A nanobody against a Rhodococcus MerR family regulator

A tryptophan, the only one in the target sequence, sits on a helix among aliphatic side chains, about one turn from an arginine. This mixed greasy and charged surface belongs to a MerR family transcriptional regulator from Rhodococcus, and the binder is a nanobody. All structures and binding effects here are computer predictions, with no measurements behind them.

Target sequence: MRIGSLADAAGTTPRTVRHYHRLGLLGEPRRLSNGYREYTIDDVVRLMRIRWLADAGMPLGAIAAALDRSAPDGERRGRPI

Starting nanobody: QVQLQESGGGLVQAGGSLRLSCAASGSISRFYMLDWDRQAPGKQRELVATILRSGTTVYADSVKGRFTISRDNAKNTVYLQMNSLKPEDTAVYYCNAFRLSSGLELLDYWGQGTQVTVSS

This is the structural model for those sequences.
């Protein structure tokens, strides 16, 4: 999906999405052969999570670390890997 | 602590339907986001569908139009209705939930998984 569709799905604007890219909160998406950004369901969900944590009062500098730590430790159950 | 338990998996013929359930041991109304993921043997886990507390749903392109995520907060249960099943839908399906603690700590919970096998 394109940046406009991503922003609409998450209830935000393309300017906010670009701001999060500049801050490193969103990873750079794959590019199509024509150079356009390709966003997926994973990007929508990450954007929704960023907005949720920011609205709850988490500093933007802490949000990326919190989301990237989501792969971790022994309190989670039954993940095959 | 909230525990998640998936059920409703099994063996089904291609073109068939299954409904997965994810029962929570506590209130799901506190969770911002509830997800279904799947992992096929030798493949990376992939996000299949998500439902927000608001009721907004998002689907992977591979399942859009065939799968429907829903929630019943009164029963503390999340559902995945899977129609028009294909052999490539064969995977272990996991439910996942996210909330924020009072200390602004992100908490995520995973179920043990339920096997779905689609035969041709």

Numbering is sequential along each chain, not by an antibody scheme. In the starting model, the binder's Y32, L100 and L106 surround the target's W52, and its D35 forms a salt bridge with target R49. Binder M33, L47, T50, L52 and V58 cover the target's I41, V44, V45 and M48, while framework residues meet its tail at R79 and P80. This is the first working design, and each step is made on the working design and compared with it.

The first step, Y32H+Y59L, leaves predicted affinity about the same. In CDR1, Y32 lies against target M48 and W52, and the smaller histidine keeps only W52. Position 59, in CDR2, grazes target I41 with either side chain. The pose shifts and the binder's D35 loses its salt bridge to R49, apparently at little net cost. The edits are not kept.

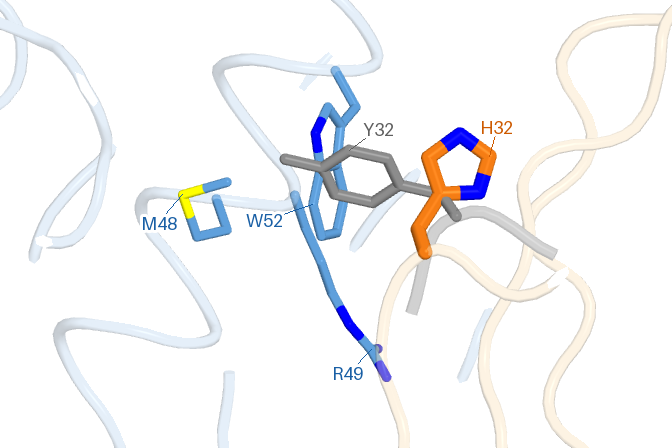
Y32H beside target M48, R49 and W52, with the old side chain gray, the new one orange and target residues blue, as in all close-ups. These views use one predicted model apiece and draw its polar contacts as dashes; some don't hold up in repeat predictions, and the text doesn't count them.

Y59S alone makes no real difference in silico. Serine, like tyrosine, only brushes target I41, so the ring seems to contribute little. The working design stays as it is.

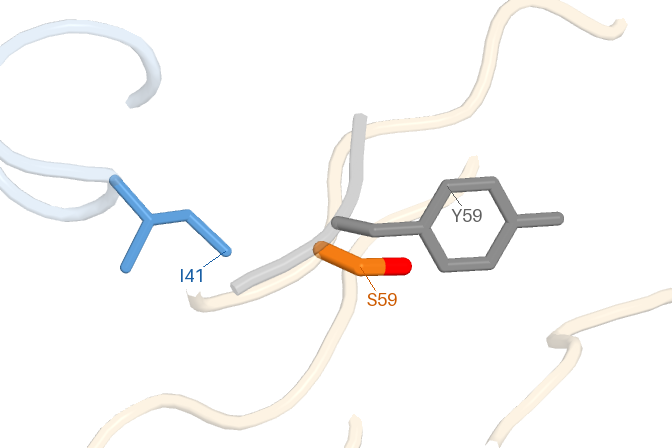
Y59S near target I41.

With Y32R, the modelled interface is again no better or worse. Arginine holds on to target W52, as its flat guanidinium and long stem suit it to do, but gives up M48. Binder M33 trades R49 for W52, and the D35 salt bridge disappears again. Position 32 appears tolerant, but the edit is not adopted.

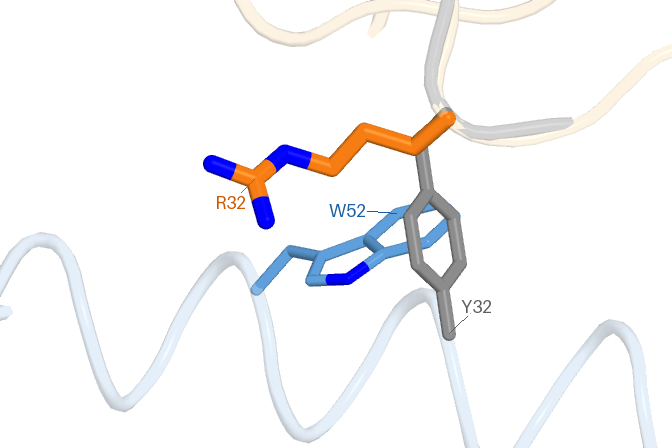
Y32R at target W52, with the old binder laid onto the new pose.

D35R+D108M is predicted to destabilize the complex severely, and is discarded. No reliable pose emerges, so there are no new contacts to read. D35 in CDR1 pairs with target R49, whereas D108 in CDR3 only skims S70. A bulky positive residue facing R49 is the natural suspect, though the edits are not tested separately.

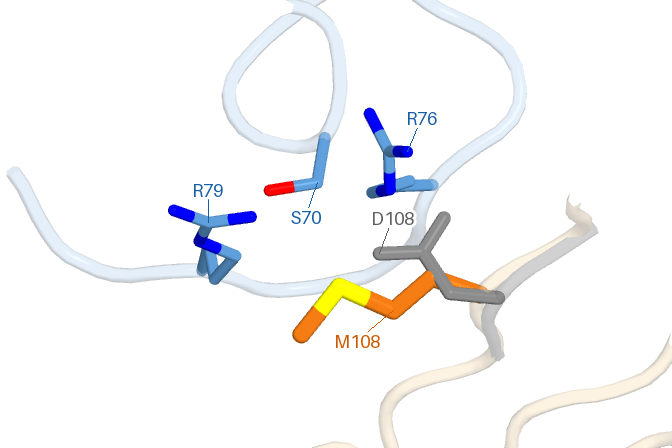
D108M near target S70, R76 and R79, with the variant laid onto the earlier pose.

Predicted affinity falls steeply with M33K, and the model finds no convincing pose. The CDR1 methionine rests on target V45, M48 and R49. Lysine is similar in length, but would probably bury a positive charge among nonpolar groups and next to an arginine. M33 stays.

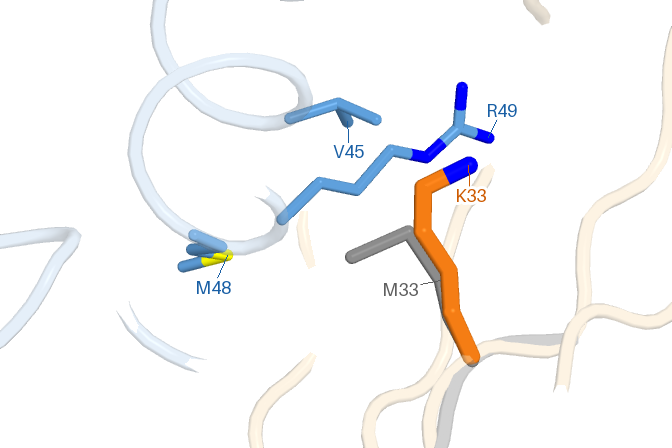
M33K against target V45, M48 and R49, with the variant laid onto the earlier pose.

V58H underperforms badly in silico, also without a dependable pose. In CDR2, V58 nestles against target I41, V44 and M48. That hydrophobic patch plausibly suits a compact aliphatic group better than a larger, polar ring, and valine is retained.

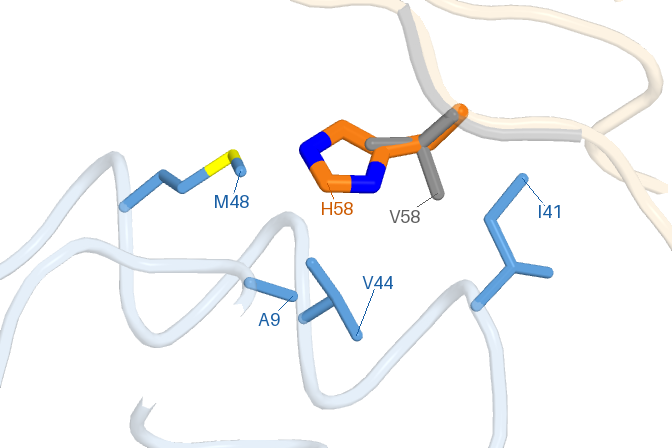
V58H among target A9, I41, V44 and M48, with the variant laid onto the earlier pose.

F98Q is expected to enhance affinity. The CDR3 phenylalanine simply leans on target R49, whereas glutamine keeps that packing, adds a hydrogen bond to R49 and reaches W52. The pose shifts, and binder M33 leaves M48. An amide can accept a hydrogen bond from arginine without carrying a charge, which likely suits this border between polar and nonpolar surface. The variant becomes the working design.

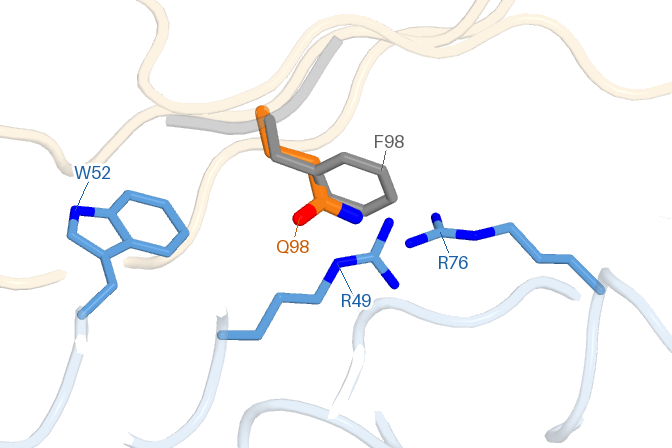
F98Q beside target R49, W52 and R76.

M33E is expected to reduce affinity sharply, and yields no trustworthy pose. Methionine here contacts target V45 and R49, so an acid might seem a good partner for the arginine. Yet both charges have now fared poorly at this position, suggesting that it needs nonpolar packing. The edit is dropped.

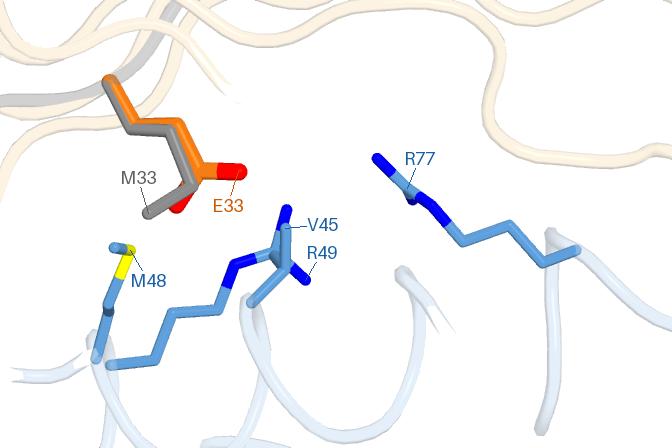
M33E near target V45, M48, R49 and R77, with the variant laid onto the earlier pose.

With Y59G+L104Y, the modelled interface deteriorates greatly. Position 59 still just grazes target I41, while the CDR3 tyrosine adds target M58 to the leucine's contact with A56. In the shifted pose, binder D35 and D37 form salt bridges with R76, but Q98 no longer packs against R49 or W52, and L106 leaves target L67. The new contacts seem a poor exchange for that packing. Neither edit can be singled out, and both are set aside.

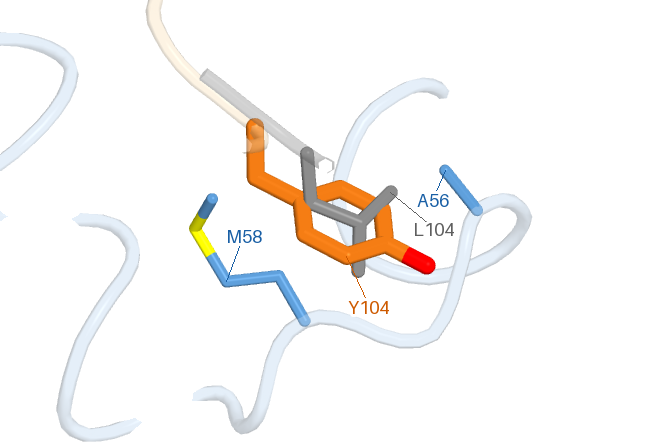
L104Y against target A56 and M58.

Y32G+L104G is predicted to destabilize the complex markedly. In the working design, Y32 lies on target W52 and hydrogen bonds to the backbone of M48, while L104 sits on A56. The glycines are left scarcely reaching W52 and M58, respectively, and the pose moves. Lost packing and looser loops could both contribute. The pair is not kept.

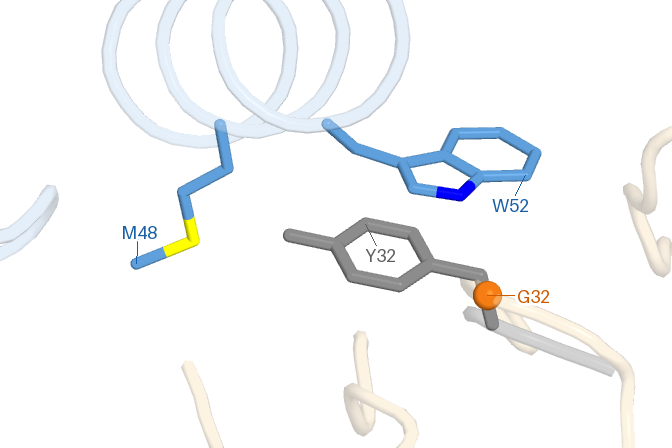
Y32G beside target M48 and W52.

T50V+R99G outperforms the working design in silico. In CDR2, valine replaces the threonine hydroxyl with a methyl, and its contact moves from target V45 to I41. Position 99, in CDR3, is marginal to W52 before and after. As the pose shifts, binder M33 gains W52 and L106 gains R49, while M33 and Q98 stop packing on R49 and V58 leaves M48. Valine may better match the hydrophobic patch, and glycine may relax the loop or ease charge repulsion, but the credit cannot be divided. Both edits join F98Q in the working design.

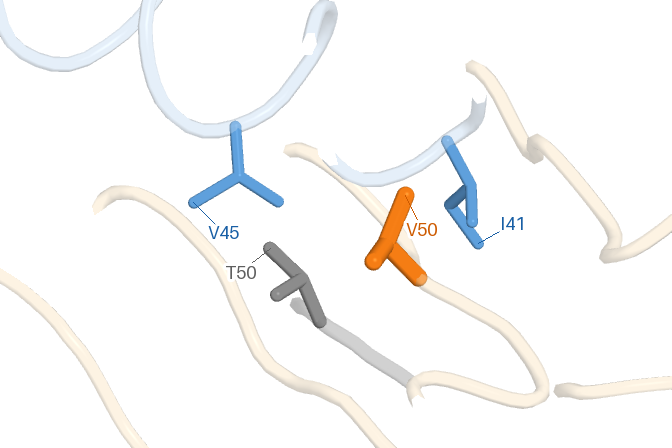
T50V beside target I41 and V45.

Predicted affinity falls a long way with V58L+L100F, which gives no credible pose. The binder's V58 sits on target I41 and V44, and its L100, in CDR3, on W52 and L53. Both replacements are hydrophobic but larger, so crowding at either site is a reasonable guess. Neither is carried forward.

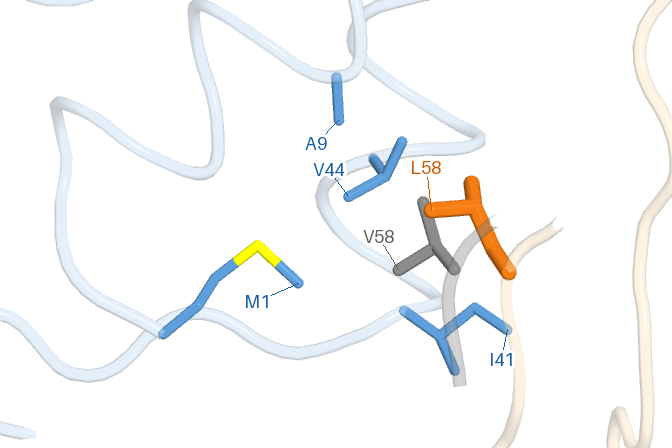
V58L among target M1, A9, I41 and V44.

D35E+V58E is expected to reduce affinity. By now D35 has no stable partner, and the longer glutamate reaches both target R49 and R76 to form salt bridges. E58 keeps I41 and V44 and adds A9, but puts a charge on hydrophobic surface, while binder M33 and Q98 lose their packing on W52. These costs may outweigh the salt bridges, and the variant is passed over.

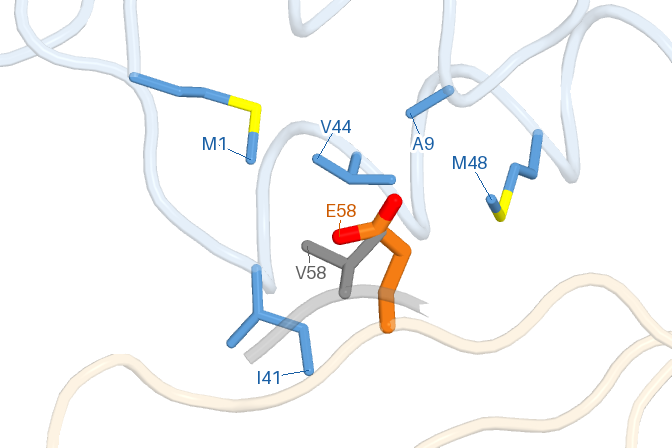
V58E among target M1, A9, I41, V44 and M48.

Y59L, now on its own, leaves the modelled interface essentially unchanged. Leucine stays at the fringe of target I41, just as tyrosine does, so the working design keeps Y59.

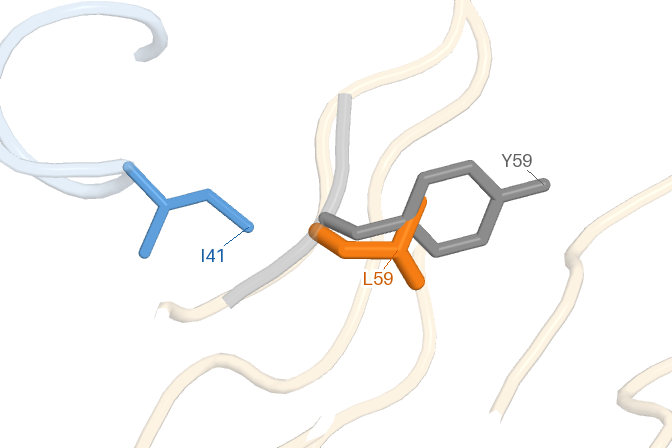
Y59L near target I41.

D108H underperforms in silico. The aspartate lies loosely near target R49 and R76, and histidine only brushes R77. Elsewhere, binder V50 slides from I41 back to V45, M33 loses W52, and Y32 and V58 regain contact with M48. These exchanges do not clearly explain the result, though an acid may help at a distance in such arginine-rich surroundings. D108 stays.

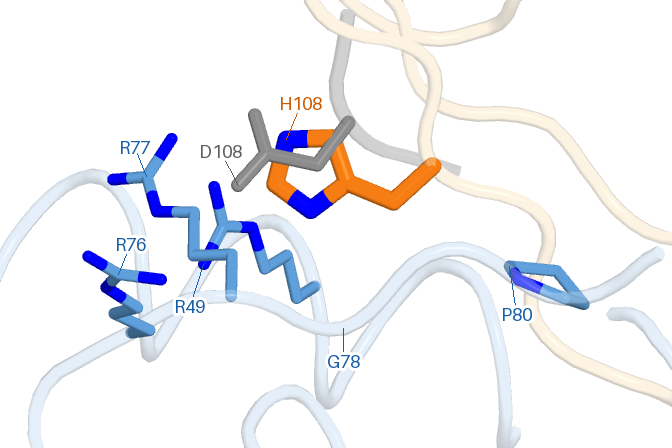
D108H near target R49, R76, R77, G78 and P80.

The modelled interface deteriorates heavily with L52F+V58K. The CDR2 phenylalanine adds target V44 to the leucine's contact with M48, while lysine keeps I41 but swaps V44 for A9. Binder Q98 also loses its packing on W52, and L106 on R49. A charge on the hydrophobic patch is a likely liability, although the bulkier ring may share the blame. Both edits are discarded.

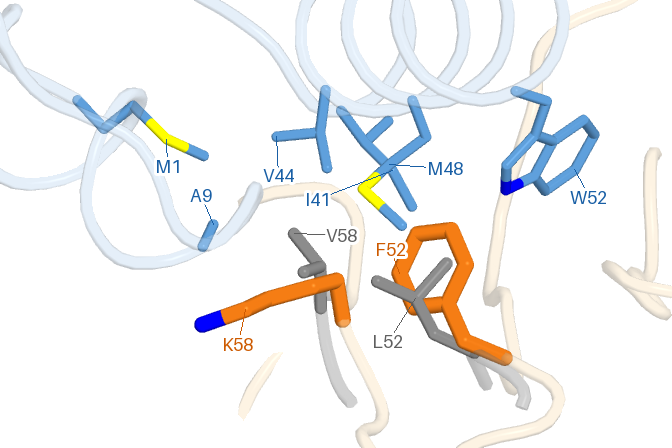
V58K and L52F among target M1, A9, I41, V44, M48 and W52.

Y59K has no appreciable effect on predicted affinity. Lysine hardly meets target I41, so a charge here probably stays in solvent, unlike one at the neighbouring position 58. The working design is unchanged.

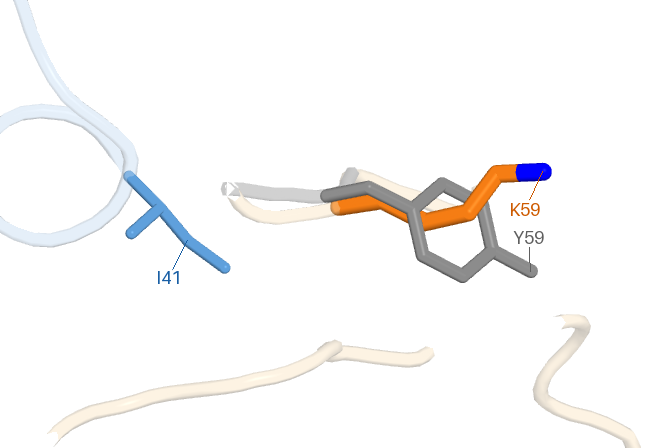
Y59K near target I41.

The best design overall is T50V+F98Q+R99G. It far outperforms the starting nanobody in silico, although its modelled interface carries only moderate confidence.

Final nanobody: QVQLQESGGGLVQAGGSLRLSCAASGSISRFYMLDWDRQAPGKQRELVAVILRSGTTVYADSVKGRFTISRDNAKNTVYLQMNSLKPEDTAVYYCNAQGLSSGLELLDYWGQGTQVTVSS

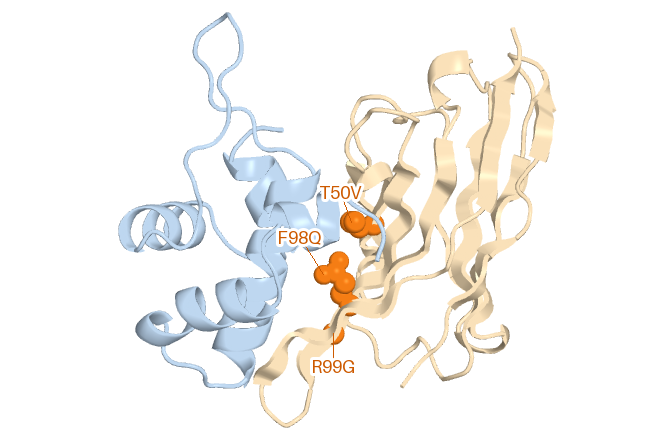
The whole final complex, with the target pale blue, the binder pale orange and side chains that differ from the start as orange spheres.

The predictions favor a binder that covers this helical face with closely fitting nonpolar side chains. Around target W52, L53 and L67, the packing comes from the binder's Y32, M33, L100 and L106, with L104 at the edge on target M58. Over target I41, V44, V45 and M48, it comes from the binder's L47, V50, L52 and V58, again helped by M33. For target R49, the favored partner is a neutral hydrogen-bonding glutamine at binder position 98, the only gain traced to a single edit. Valine at 50 and glycine at 99 are favored as a pair.

There is latitude at binder position 32, where histidine and arginine both keep W52, and at 59, which accepts serine, leucine or lysine. The predictions argue against either charge at 33, against replacing the acid at 108 and against anything larger or more polar than valine at 58, though only histidine is tested alone there. Both changes at 104 also fare poorly, each alongside another edit. Above all, they discourage trading packing on W52 for salt bridges to the target's arginines, since the variants that make that exchange have lower predicted affinity.